Trial notes on a nanobody against a CBS domain-containing protein

Target, a CBS domain-containing protein from Gammaproteobacteria (possibly one domain of it): MHDIPIDHVMTPDPATVSPQSSAAEARRLLDSNVINHLPVVEDGRLVGILSSSDFLKLHLLDGKLPIFADATVSQIMETKVIVLRETSTLLDAAEKLSIGGFHALPVVDRKKRLVGMVTSSDLIGELVSRLDGQRAG
Starting nanobody: QVQLVESGGGLVQAGGSLRLSCAASGYISSILTAGWYRQAPGKERELVAGIASDRGITYYADSVKGRFTISRDNAKNTVYLQMNSLKPEDTAVYYCAAVLDDEGYDTYWGQGTQVTVSS

A model of the two together, with the target as the first chain:
């Protein structure tokens, strides 16, 4: 389990957004790509993350008091992002996701450049594959 | 029962300043967002400034940018609107609104305070 390299599980080259982009553009990217998490990248480097649940709360609050129409990604993104390194393993991802509160981890290189994404679904899919292999073997 | 109470309105000469306060009283959850609306006679109520507590987001209508500053004091559950370089067109009743971190994210409104800017 802990020997599985993360690049075998991750989604490489994920969709991203700039911190200067509007919150509305980020929402369209989440919706059009049918994804729940959107890494925020500036000059190749990871600077934040957005989730679909962030936009649900934002939409509710904007409906109550419309102050978010011109919000930028940098103003709504989470900046304290739990990440994996490209040298990480599946077990590293499982341990971090098991803490709870988030369902996706960006994968970065030594210079904090984004190289991929790992979701709870990716982890579950790999576990299912390995369990089926154990039955066969 | 949650009540928002505005204060600080009044009559001021053009170019002058006023500071509006909006204090929340009663049983109070944390304020998530707050804003100041204004309504002049014969006009629709407009949002002039807003503030969200968790990301430092502020909003200003174009007509007040650079002249008005919204701020808050979380310890006092109070929101302020500093109004500088006032113009006669700023004359209106100013209303405070706040969304609280309660079960329903309820929106609460104050009764309004009159601001009159003479030329």
């Amino acid at each position: 389990m802990h020997d599985i390299p993360i690049d075998h599980v991750m989604t490489p080259d994920p969709a991203t957004v700039s911190p200067q982009s509007s919150a509305a553009e980020a929402r369209r990217l989440l919706d059009s790509n049918v994804i729940n998490h959107l890494p925020v990248v500036e000059d190749g480097r990871l600077v934040g993350i957005l989730s679909s649940s962030d936009f649900l709360k934002l939409h509710l609050l904007d409906g109550k008091l419309p102050i978010f129409a011109d919000a930028t990604v940098s103003q709504i993104m989470e900046t304290k992002v739990i990440v994996l390194r490209e040298t990480s393993t599946l077990l590293d991802a499982a341990e971090k996701l098991s803490i709870g509160g988030f369902h996706a981890l960006p994968v970065v290189d030594r210079k904090k450049r984004l190289v991929g994404m790992v979701t709870s679904s990716d982890l579950i899919g790999e576990l299912v594959s390995r369990l089926d292999g154990q039955r066969a073997g | 029962q949650v009540q928002l109470v505005e204060s600080g309105g009044g009559l001021v000469q053009a170019g002058g300043s006023l500071r509006l306060s909006c204090a929340a009283s009663g049983y109070i959850s944390s304020i998530l967002t707050a804003g100041w609306y204004r309504q002049a006679p014969g006009k629709e109520r407009e949002l002039v400034a807003g503030i969200a507590s968790d990301r430092g987001i502020t909003y200003y209508a174009d007509s007040v940018k650079g002249r008005f500053t919204i701020s808050r004091d979380n310890a006092k559950n109070t929101v302020y609107l500093q109004m500088n370089s006032l113009k006669p067109e700023d004359t209106a009743v100013y209303y405070c609104a706040a969304v609280l971190d309660d079960e329903g994210y309820d929106t609460y409104w104050g009764q309004g305070t009159q601001v009159t800017v003479s030329s």

Every structure here is a computed model, and each shift in binding is a prediction, not a measurement. Residues are numbered sequentially along each chain as shown, not by an antibody scheme.

The site on the target combines helical residues (Lys57, Leu58, Leu60, Leu61, Lys64, Gln75, Ile76) with loop residues (Leu65, Pro66, Ile67, Phe68, Ala71). It is mostly greasy, with two positively charged lysines and a polar glutamine.

In the starting model, all three of the nanobody's CDRs touch this site. From CDR1, Leu32 sits against the target's Leu61, and Thr33 against its Ile67 and Phe68. The framework adds Tyr37 on the target's Leu65 and Leu47 on its Pro66. In CDR2, Ala52 meets Phe68, Ile57 meets Phe68 and Gln75, and Tyr59 meets Ile67, while the side chain of Arg55 hydrogen-bonds to the backbone of Ile76 and Met77. From CDR3, Val99 contacts Lys64 and Leu65, and Tyr105 contacts Leu60. This nanobody is the first parent, the design that each trial alters and is compared with.

1. The change is Tyr59→Thr, in CDR2. Predicted binding is weaker, and the parent stays as it is. In the parent, the tyrosine ring rests on the target's Ile67. The model gives no reliable placement for the variant, so threonine's own contacts can't be read. A likely reason is size: threonine is much smaller and has no ring to cover the isoleucine.

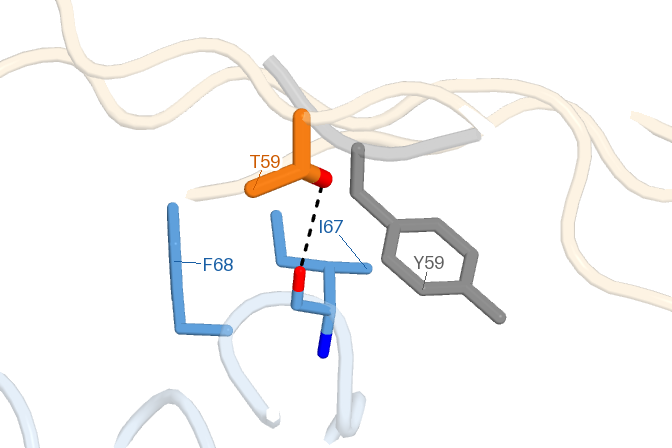
Tyr59→Thr, with the old side chain in gray, the new one in orange and the target's Ile67 and Phe68 in blue. Dashes in these pictures mark polar contacts in a single prediction; the text follows the consensus of the predictions, so the two can differ.

2. Two changes come together: Thr33→Val in CDR1 and Gly104→Asn in CDR3. Predicted binding is weaker, so neither is kept. Thr33 lies against the target's Ile67 and Phe68, while Gly104 makes only slight contact with Lys64. Valine is close to threonine in size and greasier, which ought to suit those neighbors, so the old contacts don't explain the drop. The variant's pose is too uncertain to help, and the pair leaves open which change does the harm.

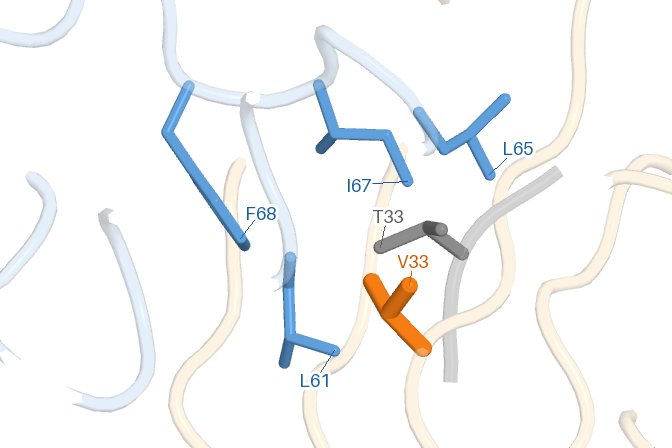
Thr33→Val beside the target's Leu61, Leu65, Ile67 and Phe68.

3. Arg55→Leu in CDR2 is paired with Tyr105→Phe in CDR3. Predicted binding is weaker, and the parent is retained. Arg55 uses its side chain to hydrogen-bond to the backbone of the target's Ile76 and Met77, and Tyr105 covers Leu60. Leucine can't form that hydrogen bond, which may account for part of the loss. Phenylalanine keeps the ring but drops the hydroxyl. The two effects aren't separated, and the model is unsure where the variant sits.

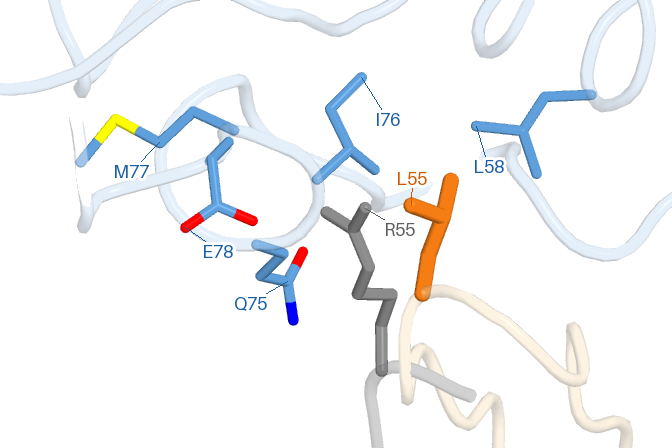
Arg55→Leu beside the target's Leu58, Gln75, Ile76, Met77 and Glu78.

4. The changes are Tyr59→Phe in CDR2 and Val99→Ile in CDR3. Predicted binding is weaker, and both are dropped. Tyr59 contacts the target's Ile67, and Val99 contacts Lys64 and Leu65. Both replacements are conservative: one removes a hydroxyl, the other adds a single carbon. Greasy character is kept at both positions, so the old contacts give no clear reason for the drop, and with no trustworthy pose for the variant the cause stays open.

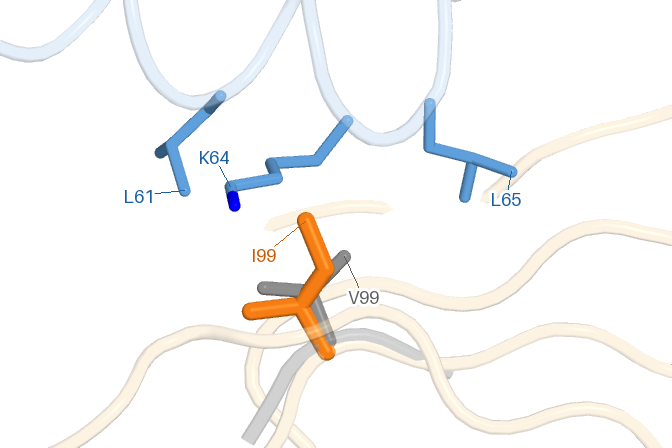
Val99→Ile, with the variant laid onto the earlier design's pose, near the target's Leu61, Lys64 and Leu65.

5. Arg55→Ala and Tyr59→Phe, both in CDR2, are made together. Predicted binding is weaker, and the parent is unchanged. Arg55 supplies the side-chain hydrogen bond to the backbone of the target's Ile76 and Met77; Tyr59 covers Ile67. Alanine is too short and nonpolar to replace the arginine's bond, a probable contributor. Phenylalanine may add to the loss, but this pair can't show it, and the variant's position isn't predicted with confidence.

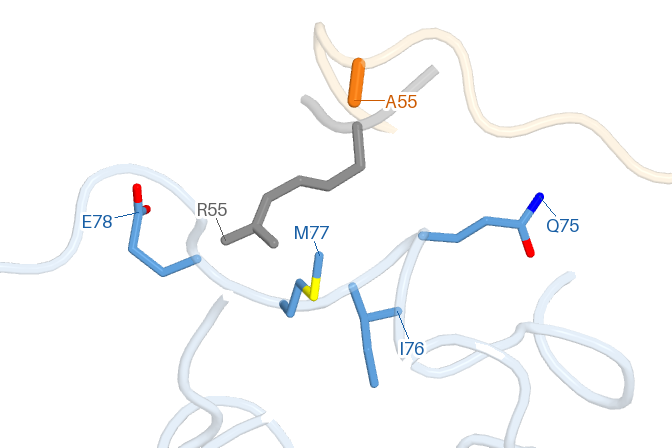
Arg55→Ala, with the variant laid onto the earlier design's pose, near the target's Gln75, Ile76, Met77 and Glu78.

6. Ile51→Val in CDR2 is combined with Thr107→Asp in CDR3. Predicted binding is about the same, and the parent is kept. The nanobody settles in a different pose. Residue 51, which grazes the target's Ile67 in the parent, now grazes Leu61 as valine. Residue 107 goes from a slight touch on Lys64 to a fuller contact with Leu60 as aspartate. A negative charge might be expected to favor the lysine, but here it ends up against a greasy leucine, which may be why the added contact brings no net gain.

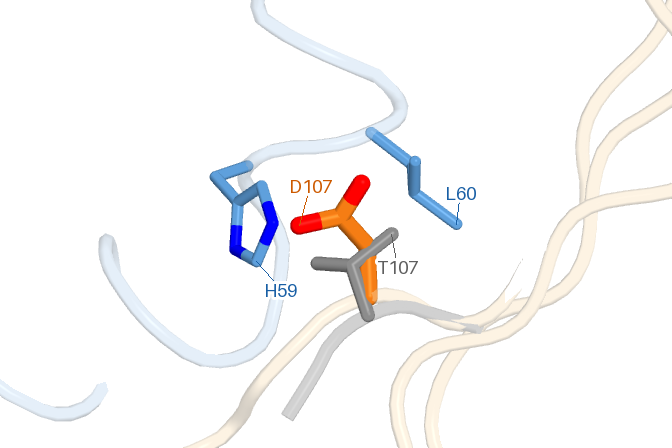
Thr107→Asp, with the old binder laid onto the new pose, near the target's His59 and Leu60.

7. The only change is Ala52→Ser, in CDR2. Predicted binding is weaker, and alanine stays in the parent. Ala52 sits against the target's Phe68. Serine is only slightly larger but brings a polar hydroxyl to a greasy neighbor, which may cost something in this background. No dependable pose emerges for the variant, so its actual contact with Phe68 is unknown.

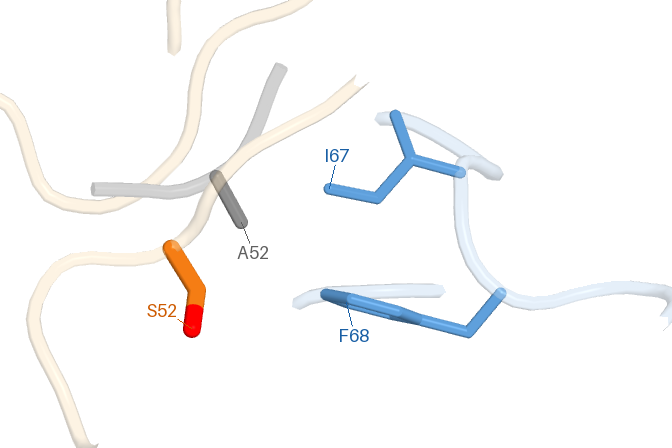
Ala52→Ser beside the target's Ile67 and Phe68.

8. Thr33→Phe in CDR1 is joined by Tyr59→Val in CDR2. Predicted binding is weaker, and neither is carried forward. Both old residues contact the target's Ile67, and Thr33 also reaches Phe68. The pair moves the aromatic ring from one position to the other. Phenylalanine may be too bulky for the space threonine occupies, while valine covers less surface than tyrosine. Either could be at fault, and the model doesn't settle on a placement that would tell.

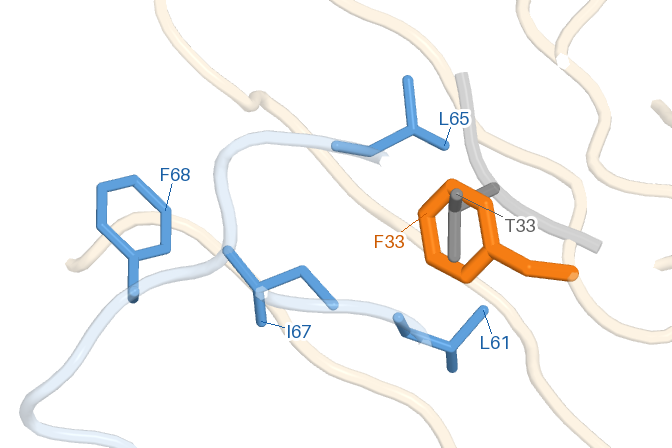
Thr33→Phe beside the target's Leu61, Leu65, Ile67 and Phe68.

9. The changes are Ala34→Met in CDR1 and Tyr59→Asp in CDR2. Predicted binding is weaker, and the parent stands. Ala34 only brushes the target's Leu65, whereas Tyr59 makes a fuller contact with Ile67. Aspartate puts a negative charge where a ring had met a greasy side chain, a plausible source of trouble. The much longer methionine could also disturb its surroundings, and the variant's uncertain pose doesn't separate the two.

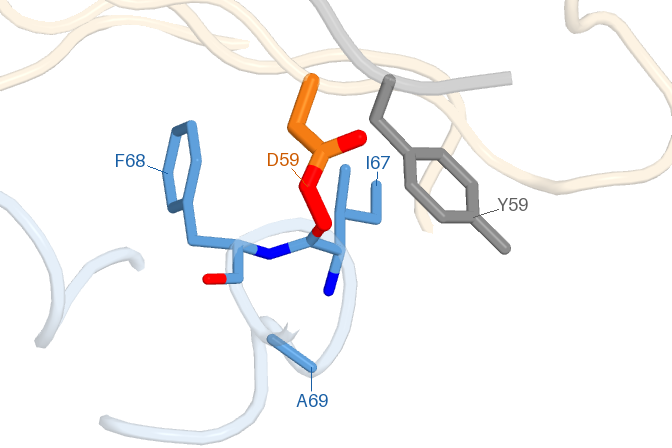
Tyr59→Asp beside the target's Ile67, Phe68 and Ala69.

10. Arg55→Ile and Tyr59→Phe, both in CDR2, are tested as a pair. Predicted binding is weaker, so the parent keeps Arg55 and Tyr59. The arginine's side chain holds the backbone of the target's Ile76 and Met77 by hydrogen bonding, and the tyrosine lies on Ile67. Isoleucine is greasy but can't make the hydrogen bond, the likeliest loss visible in the old contacts. The share owed to phenylalanine is unknown, and the variant has no well-defined pose.

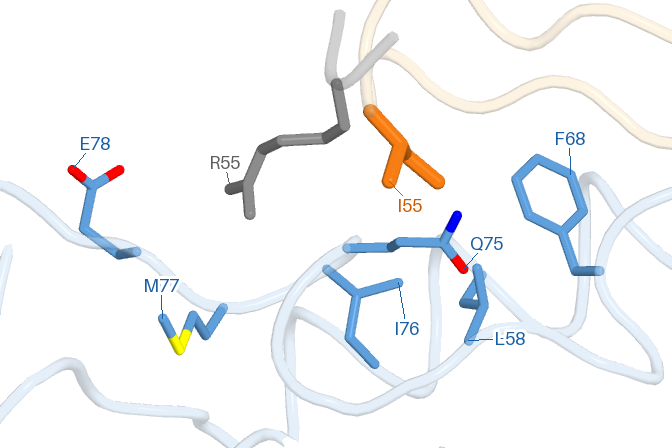
Arg55→Ile, with the variant laid onto the earlier design's pose, near the target's Leu58, Phe68, Gln75, Ile76, Met77 and Glu78.

11. Ala34→Thr in CDR1 and Gly56→Pro in CDR2 are introduced together. Predicted binding is stronger, and the new parent carries Thr34 and Pro56. Residue 34 still only brushes the target's Leu65. Residue 56, which has no steady contact as glycine, makes a hydrogen bond through its backbone to Gln75 as proline. Elsewhere Leu47 gains contact with Leu65, and Tyr105 with Lys64. Proline is more rigid than glycine, which may help hold the loop in place, but the trial doesn't divide the credit between the two changes.

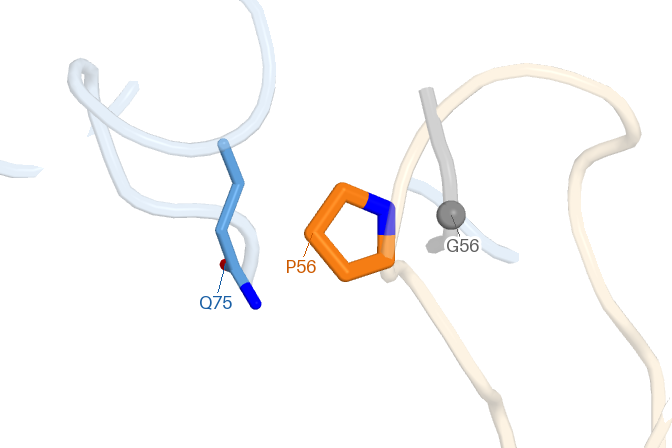
Gly56→Pro beside the target's Gln75.

12. The changes are Gly50→Ser and Arg55→Ser, both in CDR2. Predicted binding is much weaker, and the parent from trial 11 remains. Gly50 lightly touches the target's Leu65 and Ile67. Arg55 hydrogen-bonds by its side chain to the backbone of Ile76 and Met77 and also lies against Ile76. Serine is polar but far shorter than arginine, so it probably can't replace both roles. The added bulk at position 50 may matter too, and the variant can't be placed reliably.

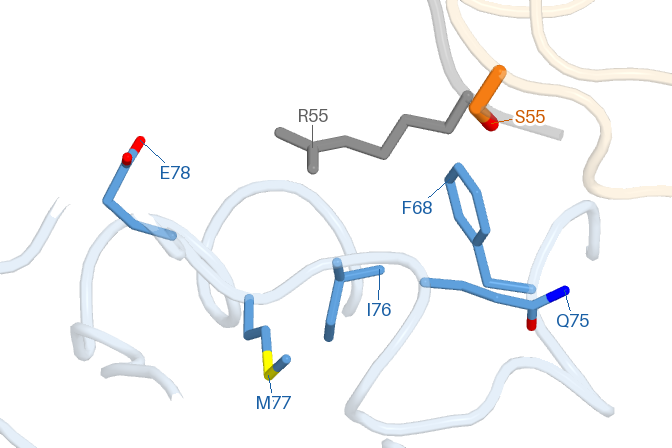
Arg55→Ser beside the target's Phe68, Gln75, Ile76, Met77 and Glu78.

13. Thr34→Met in CDR1 is paired with Tyr105→Ile in CDR3. Predicted binding is weaker, and the parent keeps Thr34 and Tyr105. Thr34 barely meets the target's Leu65, but Tyr105 now spans Leu60, Leu61 and Lys64. Isoleucine is greasy yet smaller and has no ring, so it may cover less of that surface. Methionine's contribution can't be separated out, and the model offers no firm pose.

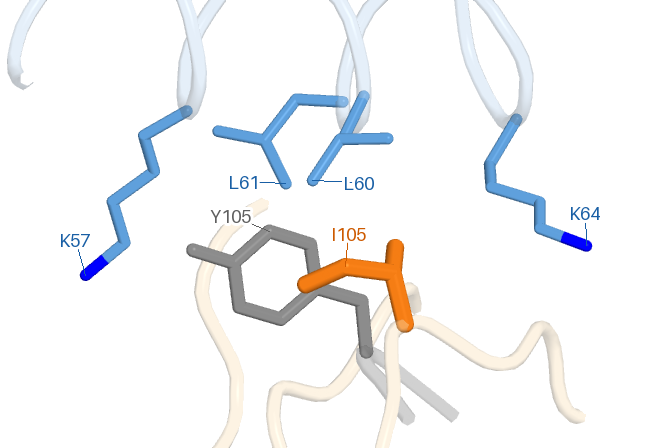
Tyr105→Ile beside the target's Lys57, Leu60, Leu61 and Lys64.

14. Thr33→Val, in CDR1, returns as the sole change. Predicted binding is much weaker, and Thr33 stays. It contacts the target's Ile67 and Phe68 in the parent. With no partner this time, the drop belongs to valine in this background. Its greasy side chain should still suit those two residues, so the contacts don't account for the result, and the variant's uncertain pose gives no further clue.

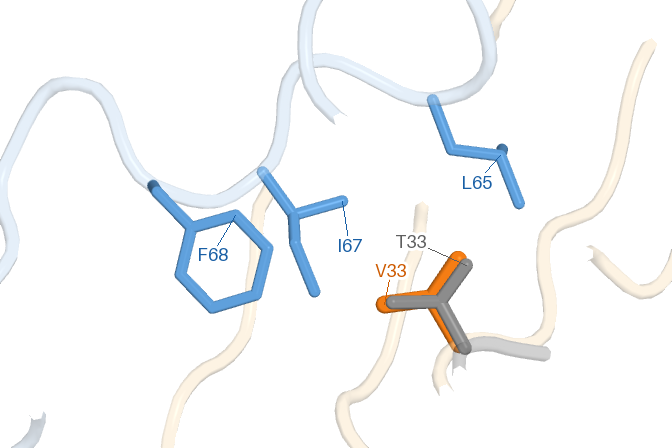
Thr33→Val beside the target's Leu65, Ile67 and Phe68.

15. Ala52→Ser and Ile57→Val, both in CDR2, are made together. Predicted binding is stronger, and Ser52 and Val57 join the parent. Ser52 keeps the contact with the target's Phe68 that Ala52 had. Val57 holds on to Phe68 and Gln75 and adds Ile67. Pro56 gains side-chain contact with Gln75, while Thr33 trades Phe68 for Leu65. Valine is slightly smaller than isoleucine, which may let the loop sit better. Serine alone weakens the earlier design in trial 7, but the background differs too, so the benefit can't be pinned on Val57.

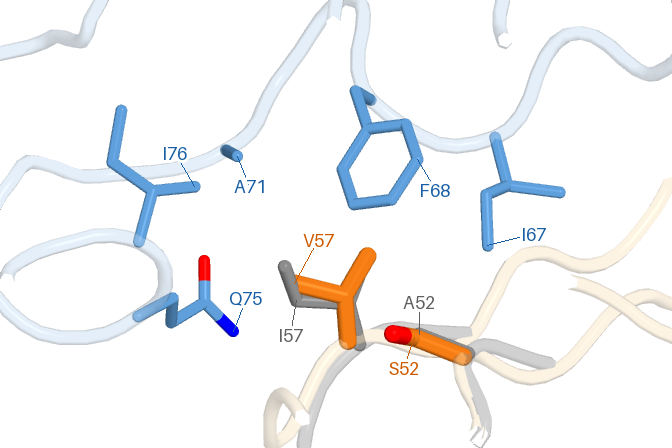
Ile57→Val and Ala52→Ser beside the target's Ile67, Phe68, Ala71, Gln75 and Ile76.

16. Thr33→Val in CDR1 is made with Arg55→Leu in CDR2. Predicted binding is stronger, and both enter the parent. Thr33 contacts the target's Leu65 and Ile67; Val33 contacts Leu61, Leu65, Ile67 and Phe68. Arg55 gives up its hydrogen bond to the backbone of Ile76, and Leu55 lies on Phe68 and Ile76 instead. Greasy contact probably makes up for the lost bond. Each change was part of a weaker design before, so this gain seems to depend on the combination, the newer background, or both.

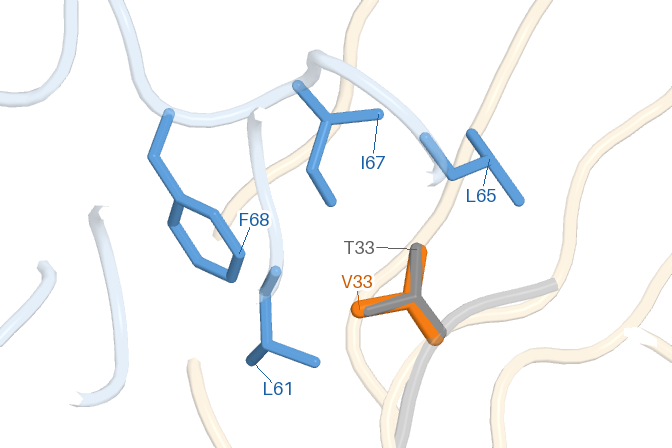
Thr33→Val beside the target's Leu61, Leu65, Ile67 and Phe68.

17. The single change is Thr107→Leu, in CDR3. Predicted binding is stronger, and Leu107 is carried forward. Threonine only grazes the target's Lys64; leucine grazes both Lys64 and Leu65. Meanwhile Tyr105 loses its contact with Lys64. A larger, greasier side chain fits the neighborhood of Leu65, but such light contacts explain the gain only in part. As the sole change, leucine does earn the credit.

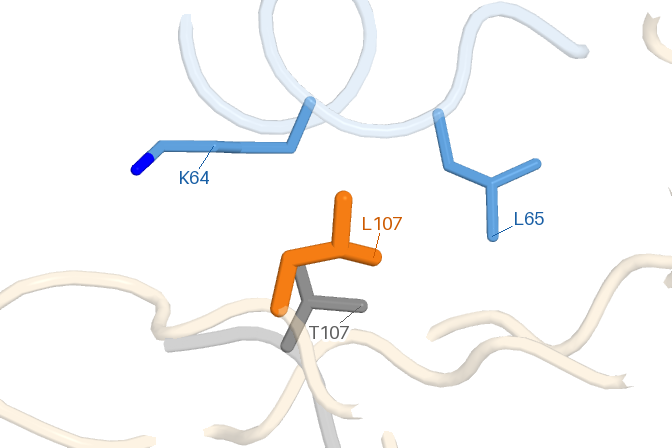
Thr107→Leu beside the target's Lys64 and Leu65.

18. Val33→Thr and Gly35→Asp, both in CDR1, are changed together. Predicted binding is much weaker, and the parent keeps Val33 and Gly35. Val33 covers the target's Leu61, Leu65, Ile67 and Phe68, and Gly35 just touches Leu65. Aspartate brings both bulk and a negative charge close to a greasy residue, a likely problem. Restoring threonine may also give up some greasy contact, but the pair doesn't show how much, and the variant isn't confidently placed.

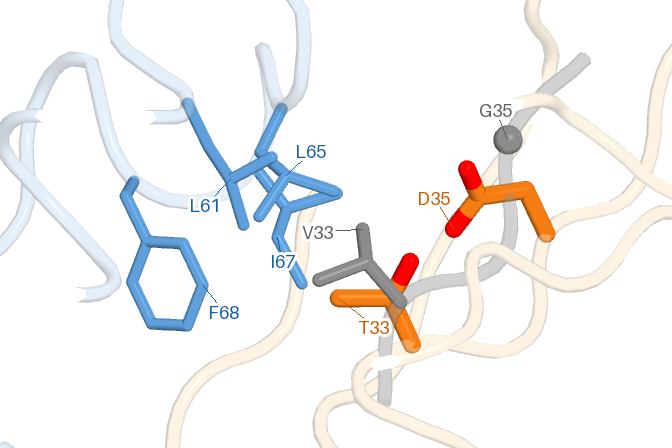
Val33→Thr and Gly35→Asp beside the target's Leu61, Leu65, Ile67 and Phe68.

The best design is the one from trial 17. It differs from the starting nanobody by Thr33→Val, Ala34→Thr, Ala52→Ser, Arg55→Leu, Gly56→Pro, Ile57→Val and Thr107→Leu. Its predicted binding is much stronger than the start's, though the model is only moderately confident in the interface.

Final nanobody: QVQLVESGGGLVQAGGSLRLSCAASGYISSILVTGWYRQAPGKERELVAGISSDLPVTYYADSVKGRFTISRDNAKNTVYLQMNSLKPEDTAVYYCAAVLDDEGYDLYWGQGTQVTVSS

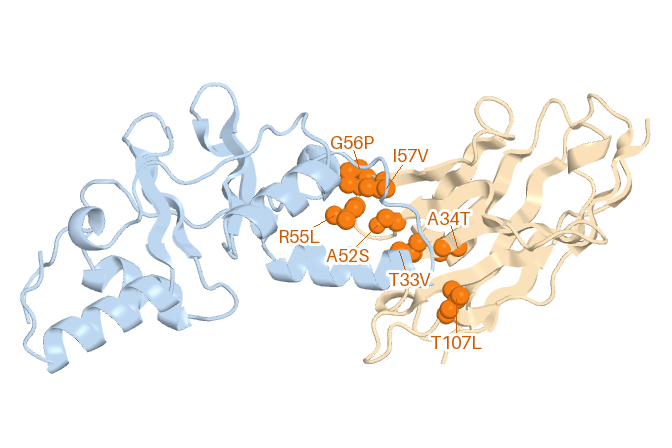
The whole final complex, with the target in pale blue, the binder in pale orange and the side chains that differ from the start as orange spheres.

What the predictions favor for this target is a mostly greasy binder surface, with a few positions that tolerate little change. Tyr59, on the target's Ile67, is the clearest to keep. Threonine alone weakens predicted binding there, and phenylalanine, valine and aspartate all appear in weaker pairs. Tyr105, on Leu60 and Leu61, also looks worth keeping, since phenylalanine and isoleucine each occur in weaker pairs, though neither was tried alone.

Position 33 calls for a compact side chain facing Leu61, Leu65, Ile67 and Phe68. Valine serves in the final design but weakens an earlier one when introduced alone, so it should be judged together with its surroundings. Phenylalanine there appears only in a weaker pair. Position 55 can work in two ways: arginine hydrogen-bonding to the target's backbone, or leucine lying on Phe68 and Ile76. Leucine succeeds only alongside Val33 in the later background, while alanine, isoleucine and serine all sit in weaker pairs.

In the rest of CDR2, Pro56 offers a backbone hydrogen bond and contact to Gln75, and small residues at 52 and 57 suit Phe68 and its neighbors. These gains came from paired changes, so the pairs are best carried together; Ser52 by itself weakened the starting design. At position 107, leucine is the one improvement isolated by a single change, whereas aspartate, paired with Val51, brought no gain.

The predictions also advise caution with added bulk or charge at the lightly touching positions 34, 35 and 50. Methionine at 34, aspartate at 35 and serine at 50 all belong to weaker designs, though always with a partner change. Val99 contacts Lys64 and Leu65, and its one replacement, isoleucine, came in a weaker pair. Leu32, Tyr37 and Leu47 also support the modelled interface, but they were never varied, so their importance is inferred from contacts alone.